Side-chain changes in a nanobody designed against a Geobacteraceae hemerythrin family protein

The target is a hemerythrin family protein from Geobacteraceae, or possibly one domain of it: MSMQWTSDLATGVAEIDNQHKEIFARFDRLFNACSEGKGKEEVLRLLLFLQDYVKEHFSAEERLQLREAYPQYAEHKAQHASFIAEVERLACEFAAEGATLPLVIKTNKTLSSWLVQHISKTDMAFAGYLRSQA

The starting nanobody, numbered sequentially rather than by an antibody scheme, is: QVQLQESGGGLVQPGGSLRLSCAASGSTSKKNTMGWYRQTPGNQRELVATIHYSGETYYADSLKGRFTISRENAENTVYLQMNSLKPEDTAIYYCKYAFPGNRGTAIAYWGQGTQVTVSS

Predicted starting complex, target first:
């Protein structure tokens, strides 16, 4: 089943929500490519996208958290660092082993599961803090 | 509940210095973030500086180099050293205290504000 952004995941911060939608769209492309037997090619595109785009996305969130005096900033940033480390680790496995089917499946499952959980829990907690300040 | 007491505001000539302080009391937390924000009539409250309990600080770009935020962890007190003050720095300065609540939430409290006036 493809990964889809829904309004239940909206943080209420337009820049963040748009960036989440872009990330979800890239995972949807990987899912569709896997259904067509083209997952090996698309997983590389996903990893290259994540290595650059997610760092900018996380930096934007972290700056907003510091500006708003968000007390769980350090814990939130640690989750971001852990995800970046996982993307780099998977990219290294991809470079060493090539685009094997087990690695493609592992990459899709690991990264999509993390993303949904992080957005639905950790990002939404920050969004709640922003709303409580209004 | 947390109560915040700001002090240190007042009238100062351009080029002068002031040190604001804000003491938090009540149901405080070691894992807090404190900060200073300021507001002029008719405008939104703007960031001055924040300091996370880890020691990490963040400053508004326009104030970099003139203002320094610091804290006394044991005292739940935050300070704002303001140097080279300009008439544009005239505002009500508010202290903010935020800490983790239950189930991953976070709670913020605001002080009543202290007036800083920079005028010759």
């Amino acid at each position: 089943m493809s990964m889809q952004w829904t309004s239940d995941l909206a943080t209420g911060v337009a820049e963040i929500d748009n960036q989440h939608k872009e990330i979800f769209a890239r995972f949807d492309r990987l899912f569709n490519a896997c259904s067509e037997g083209k997952g090996k090619e698309e997983v590389l595109r996903l990893l290259l996208f994540l290595q650059d785009y997610v760092k900018e996305h996380f930096s934007a969130e972290e700056r907003l958290q510091l500006r708003e005096a968000y007390p769980q900033y350090a814990e939130h940033k640690a989750q971001h660092a852990s995800f970046i480390a996982e993307v780099e680790r998977l990219a290294c496995e991809f470079a060493a082993e090539g685009a094997t089917l087990p690695l493609v499946i592992k990459t899709n499952k690991t990264l999509s599961s993390w993303l949904v959980q992080h957005i639905s829990k950790t990002d939404m907690a920050f969004a709640g803090y922003l709303r409580s300040q209004a | 509940q947390v109560q915040l007491q700001e002090s240190g505001g007042g009238l100062v000539q351009p080029g002068g210095s002031l040190r604001l302080s804000c003491a938090a009391s009540g149901s405080t937390s070691k894992k807090n973030t404190m900060g200073w924000y300021r507001q002029t009539p008719g405008n939104q409250r703007e960031l001055v500086a924040t300091i996370h309990y880890s020691g990490e600080t963040y400053y508004a770009d326009s104030l970099k180099g003139r203002f320094t935020i610091s804290r006394e962890n044991a005292e739940n007190t935050v300070y704002l050293q303001m140097n080279s003050l300009k008439p544009e720095d005239t505002a009500i300065y508010y202290c903010k205290y935020a800490f983790p609540g239950n189930r991953g939430t976070a709670i913020a409290y605001w002080g009543q504000g202290t007036q800083v006036t920079v005028s010759s």

All structures and binding outcomes described here are computational predictions, and none comes from an experiment.

Ala98Val in the binder is predicted to be on par with the starting design, which remains the current lead. In CDR3, valine rests against target Pro71 and Tyr129 just as alanine does. Binder Tyr37, Glu56 and Lys96 each lose a hydrogen bond to the target, so the extra methyl groups appear to be accommodated with some rearrangement and no net benefit.

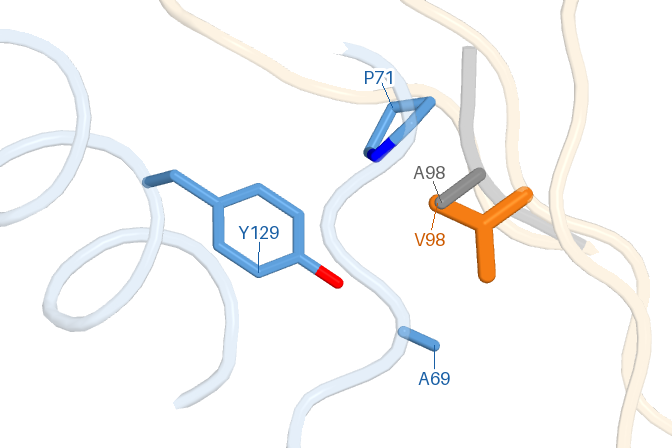
Ala98Val, with the old side chain in gray, the new one in orange, and target Ala69, Pro71 and Tyr129 in blue. Each close-up shows one of several predicted models, with close polar atoms joined by dashes; the text goes by what most predictions agree on, which may be fewer bonds.

According to the prediction, the Thr50Ile variant binds the target far worse than the current lead. Thr50, in CDR2, forms a hydrogen bond with the backbone of target Leu66 and touches target Ala69. Isoleucine keeps the branched shape but is larger and has no hydroxyl, either of which could matter. The variant cannot be placed reliably on the target, so its contacts are unknown.

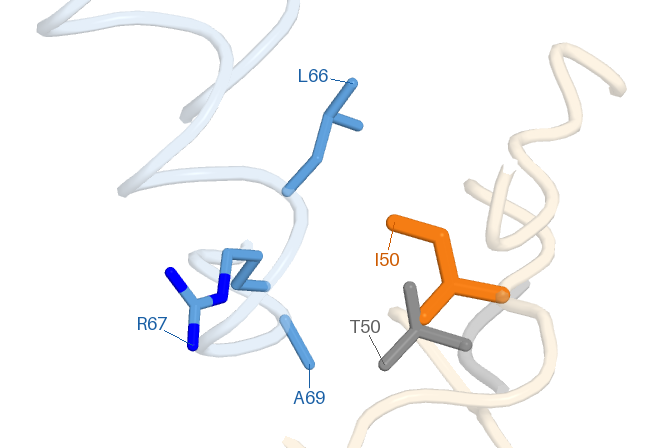
Binder Thr50Ile with target Leu66, Arg67 and Ala69.

Introducing Thr50Leu gives a large decline in predicted binding. Leucine branches farther from the main chain than isoleucine, but its side chain is equally unable to form a hydrogen bond with the backbone of target Leu66. Again no dependable bound arrangement emerges, which suggests that reshaping a hydrophobic side chain does not replace what threonine supplies.

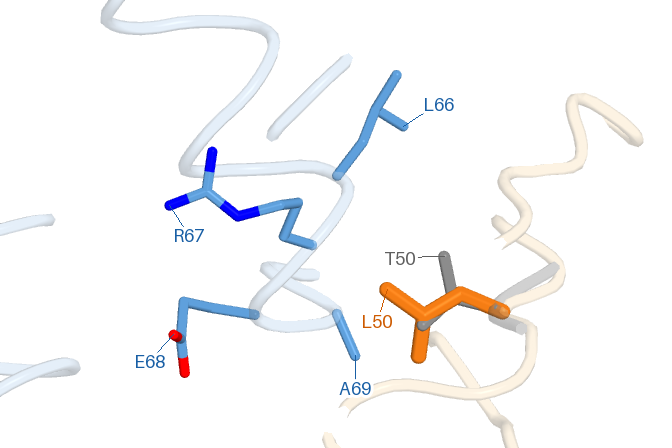
Thr50Leu, superimposed on the earlier design's pose, with target Leu66, Arg67, Glu68 and Ala69.

For Thr50Ala, the expected result is much weaker binding, once more without a trustworthy model of the complex. Alanine is smaller than threonine, so excess bulk cannot account for all three changes at this position. Their common feature is removal of the hydroxyl, and the hydrogen bond to the backbone of target Leu66 is therefore probably an anchor.

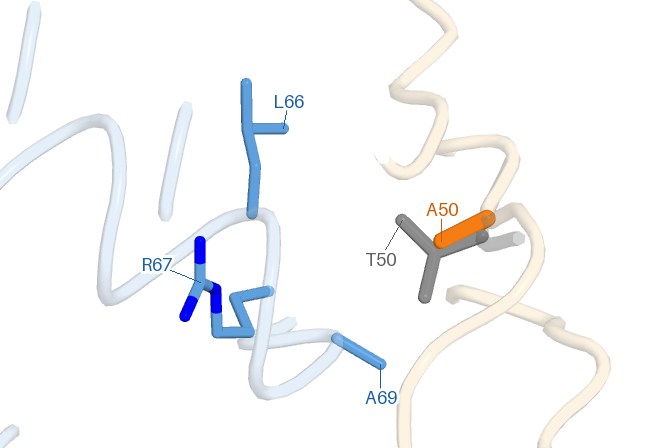
Thr50Ala in the binder, beside target Leu66, Arg67 and Ala69.

The Ala98Ile variant, compared with the current lead, is predicted to bind worse. Isoleucine keeps the contact with target Tyr129 but meets target Ala69 in place of Pro71. Binder Tyr37 and Lys96 lose their hydrogen bonds to the target backbone at Arg67 and Glu68, and binder Thr50 no longer touches Ala69. One carbon more than valine may exceed the available space.

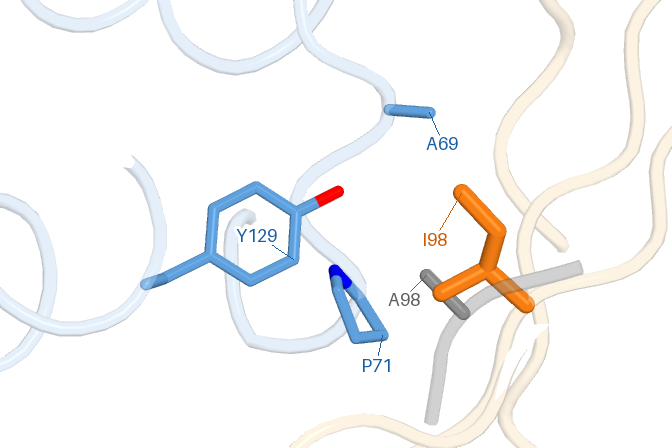
Binder Ala98Ile among target Ala69, Pro71 and Tyr129.

Thr33Trp is expected to make a far poorer binder than the current lead. Thr33, in CDR1, lies against target Ala69, at the start of a short loop between helices. With tryptophan, the position of the nanobody on the target is uncertain. A plausible reading is that the indole ring is too large for such a close approach.

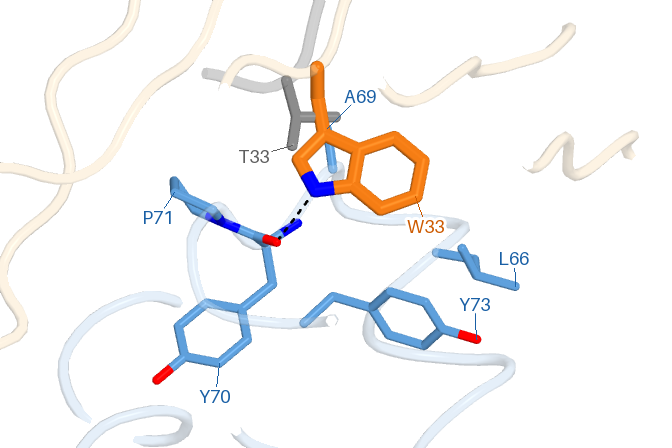
Thr33Trp with target Leu66, Ala69, Tyr70, Pro71 and Tyr73.

By the calculation, the Ala108Ser variant binds much less well than the current lead. This CDR3 position exchanges a nonpolar contact with target Tyr129 for a hydrogen bond to target Gln133. Binder Glu56 gains a salt bridge with target Lys77, while binder Ala106 loses touch with target Tyr70. The new polar interactions, which must compete with water, apparently do not repay the lost contacts with the two aromatic residues.

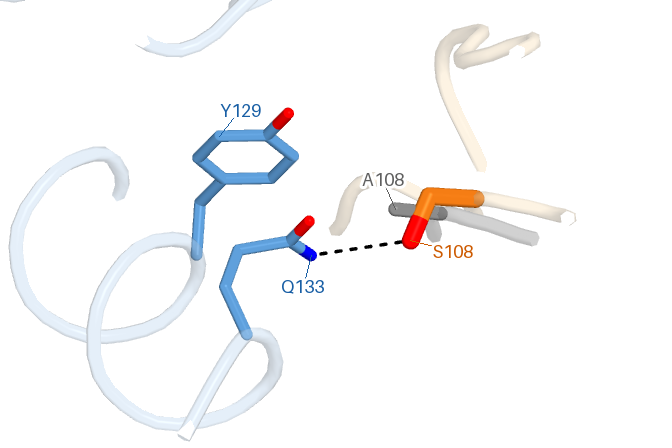
Binder Ala108Ser beside target Tyr129 and Gln133.

Introducing Phe99Lys improves predicted binding, and this variant becomes the current lead. Both the old and the new CDR3 residue only graze target Pro71, and the one difference elsewhere is the loss of a hydrogen bond between the backbone of binder Gly104 and target Gln72. The contacts do not explain the gain. Lysine may simply suit a position at the margin of the interface better than a hydrophobic ring does.

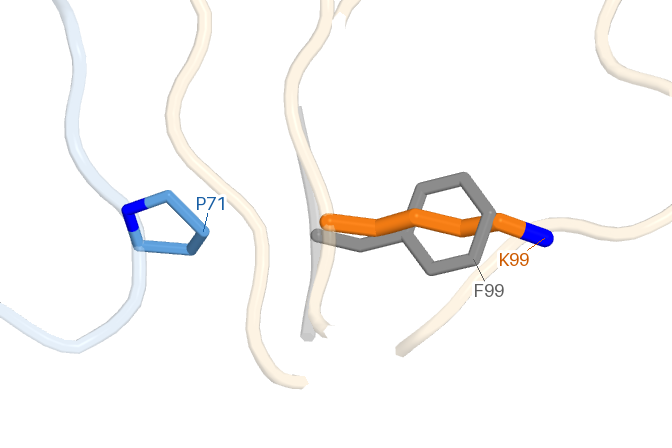
Phe99Lys in the binder, shown with target Pro71.

For Thr33Glu, the predicted outcome is far worse binding than that of the new lead. Glutamate still meets target Ala69, but binder His52 loses its hydrogen bond to the backbone of target Pro71 and its close fit against target Pro71 and Ala74. A longer, charged side chain here seems to disturb the way CDR2 sits on the target.

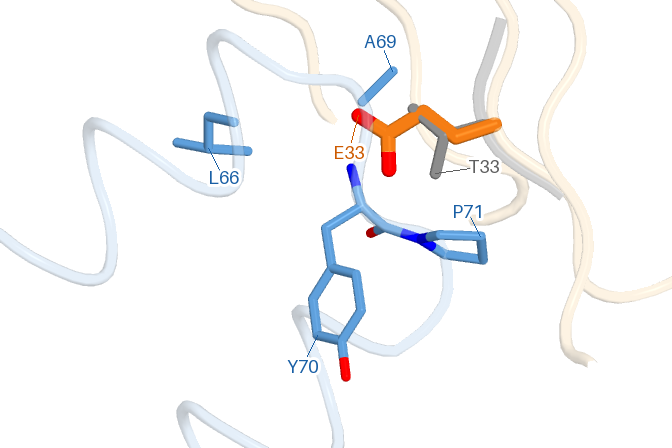
Binder Thr33Glu with target Leu66, Ala69, Tyr70 and Pro71.

Set against the current lead, the Gly104Tyr variant has equivalent computed binding and is not kept. The CDR3 glycine only brushes target Gln72 and Ala125. Tyrosine reaches target Glu75, Gln79 and Thr122, with a hydrogen bond to Gln79 and another from its backbone to target Tyr70. The backbone of binder Gly101 also bonds to target Gln72, while binder His52 loses contact with target Ala74. The wider footprint brings no evident advantage, perhaps because ordering a flexible loop has its own cost.

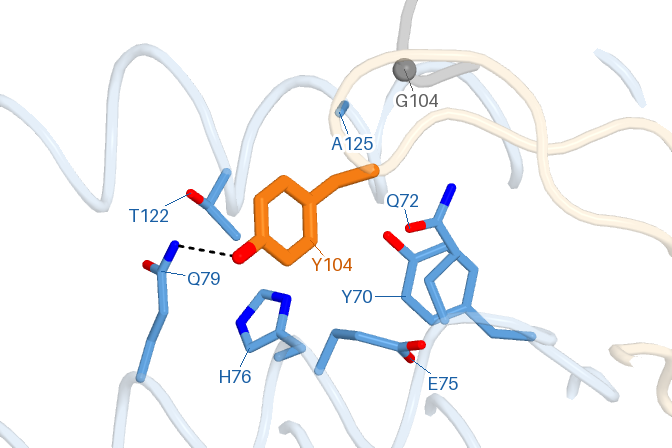
Gly104Tyr with target residues including Tyr70, Gln72, Glu75, Gln79 and Thr122.

Ala106Ser in the binder is predicted to match the current lead, which stays as it is. Serine preserves this CDR3 position's contacts with target Tyr70, Pro71 and Tyr129 and adds no hydrogen bond to the target. The contrast with Ala108Ser suggests that a hydroxyl is acceptable where contact with these tyrosines survives.

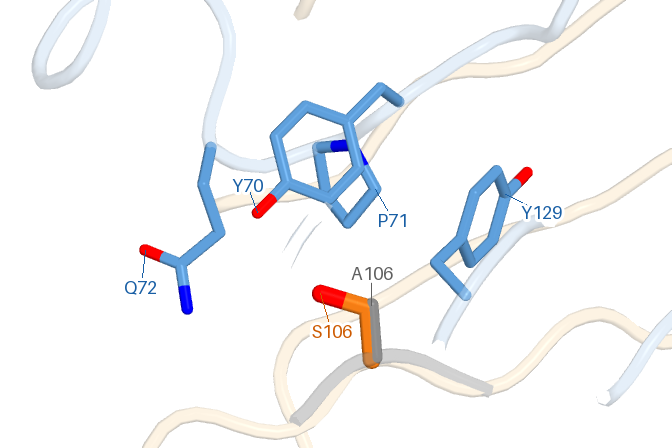
Binder Ala106Ser among target Tyr70, Pro71, Gln72 and Tyr129.

According to the prediction, the Thr33Ala variant binds better than the current lead, and the change is carried forward with Phe99Lys. Alanine retains the contact with target Ala69. The gain comes despite the loss of the salt bridge from binder Lys31 to target Glu75 and the hydrogen bond from binder Glu56 to target Tyr73. Taken with the tryptophan and glutamate results, this suggests that a small side chain lets the target loop settle against the nanobody.

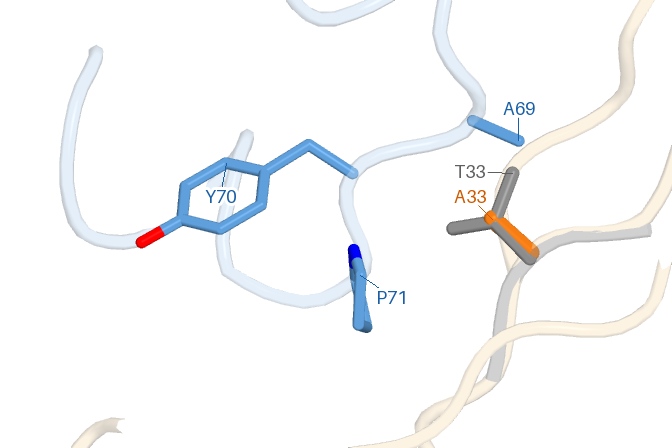
Thr33Ala in the binder, beside target Ala69, Tyr70 and Pro71.

Introducing Ala98Trp produces a steep fall in modelled binding. Tryptophan touches target Ala69 instead of Pro71 and Tyr129, and the nanobody shifts on the target. Binder Tyr37 loses its bond to the backbone of target Arg67, and binder His52 leaves target Pro71 and picks up Leu66. The polar interactions of binder Lys31 and Glu56 return, but apparently cannot offset the displacement caused by so large a ring.

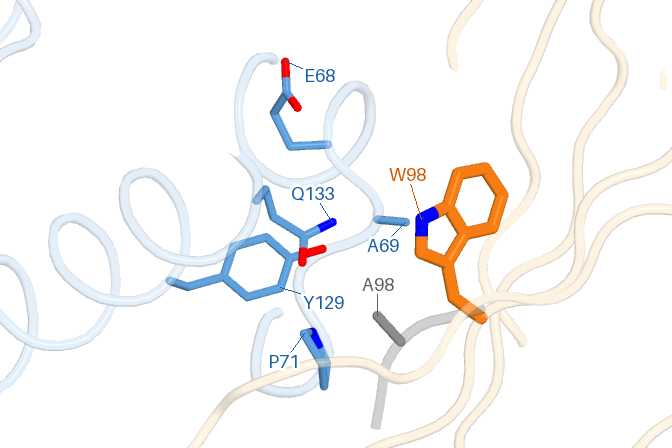
Ala98Trp with target Glu68, Ala69, Pro71, Tyr129 and Gln133.

For Pro100Arg, the expectation is essentially unchanged binding, and proline is retained. This CDR3 residue gives up its contact with target Pro71 to lie along target Gln72 and form a salt bridge with target Glu75. Binder Glu56 regains its hydrogen bond to target Tyr73, while the backbone of binder Thr105 loses one to Gln72. Gains and losses seem to cancel.

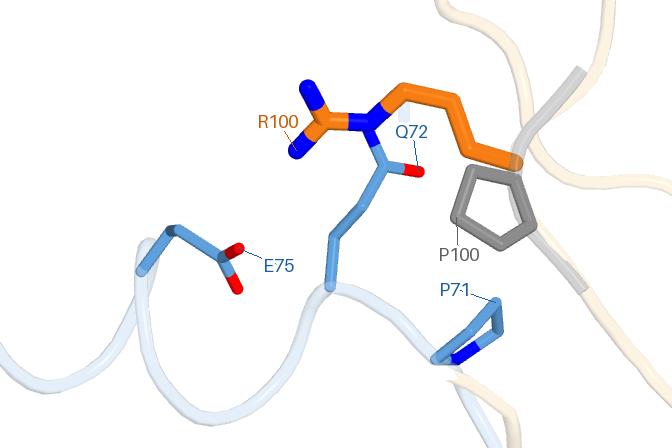
Binder Pro100Arg beside target Pro71, Gln72 and Glu75.

The Ala98Leu variant is computed to bind less well than the current lead. Leucine maintains alanine's contacts with target Pro71 and Tyr129, and binder Glu56 bonds again to target Tyr73. However, binder Lys96 loses both its salt bridge and its backbone hydrogen bond with target Glu68, and binder Tyr37 its bond to the backbone of target Arg67. As with isoleucine, the cost of added bulk appears to fall on other interface residues.

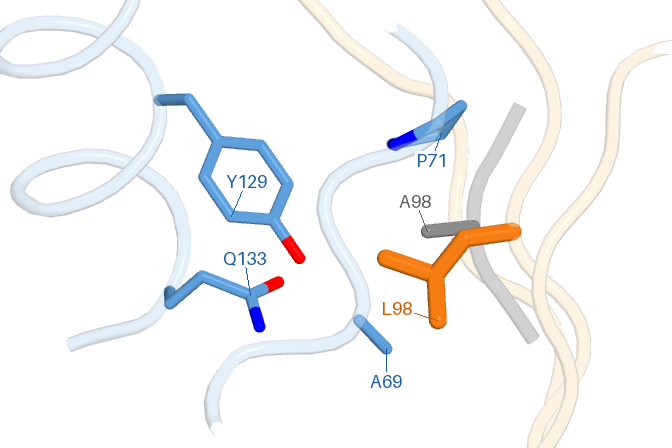
Ala98Leu with target Ala69, Pro71, Tyr129 and Gln133.

Lys96Arg is predicted to give a poorer binder than the current lead. In CDR3, arginine keeps the hydrogen bonds to target Tyr129, Gln133 and the Glu68 backbone, but not the salt bridge with Glu68 or the contact with target Ala69. Binder Tyr37, Ala98 and Ala106 also lose interactions with target Arg67, Tyr129 and Tyr70, respectively, and gains at binder Lys31, Glu56 and Pro100 do not compensate. Positive charge alone seems insufficient, with lysine's compact amino group probably fitting better than the broad guanidinium.

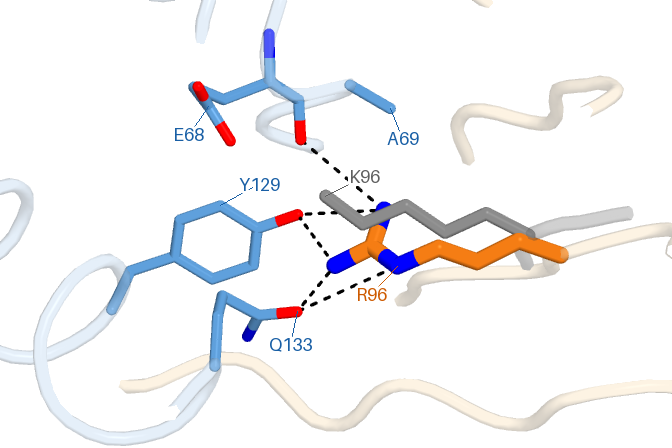
Binder Lys96Arg among target Glu68, Ala69, Tyr129 and Gln133.

By the prediction, the Tyr58Arg variant binds about as well as the current lead, and it is not adopted. This CDR2 position stays against target Leu66 and Arg67 but loses the contact that tyrosine makes with target Arg63 in the lead. Binder Lys31 and Glu56 recover their polar interactions with target Glu75 and Tyr73. The aliphatic part of arginine may stand in adequately for the aromatic ring.

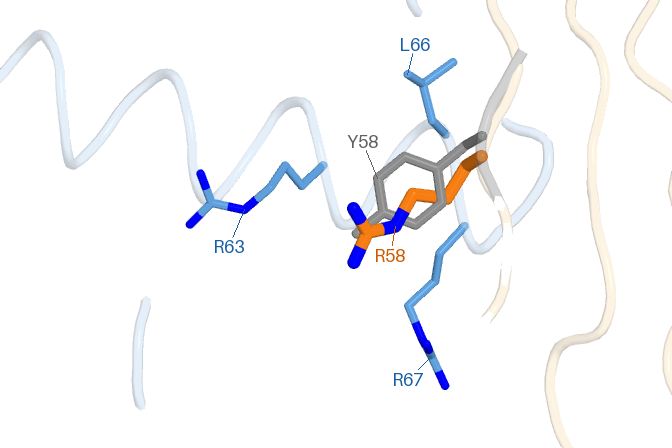
Tyr58Arg in the binder, beside target Arg63, Leu66 and Arg67.

The best design overall is Thr33Ala/Phe99Lys, which has a confidently modelled interface and is predicted to bind far better than the starting nanobody: QVQLQESGGGLVQPGGSLRLSCAASGSTSKKNAMGWYRQTPGNQRELVATIHYSGETYYADSLKGRFTISRENAENTVYLQMNSLKPEDTAIYYCKYAKPGNRGTAIAYWGQGTQVTVSS

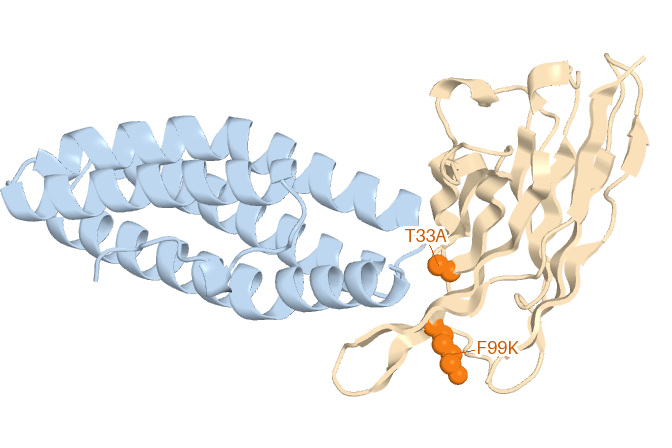
The whole final complex, with the target in pale blue, the binder in pale orange, and the Thr33Ala/Phe99Lys side chains as orange spheres.

The predictions favor a binder that fits closely around the target's Ala69 to Gln72 loop and the adjacent helical residues, including Tyr129 and Gln133. Binder Tyr37, Thr50, His52 and Lys96 form hydrogen bonds with the target backbone. Of these, position 50 appears to need the threonine hydroxyl, and position 96 favors lysine, which also pairs with target Glu68. Tyr37 and His52 are not varied, so their importance is inferred from contacts only.

Around these anchors, the predictions favor small binder side chains: alanine at 33 and 108, alanine or valine at 98, and alanine or serine at 106. Lysine is preferred to phenylalanine at 99, while positions 58, 100 and 104 each tolerate the one alternative examined. The changes to avoid are large or charged residues at 33, loss of the hydroxyl at 50, arginine at 96, anything bulkier than valine at 98, and serine at 108. Additional salt bridges to target Glu75 or Lys77 are not expected to make up for a disturbed fit at the center.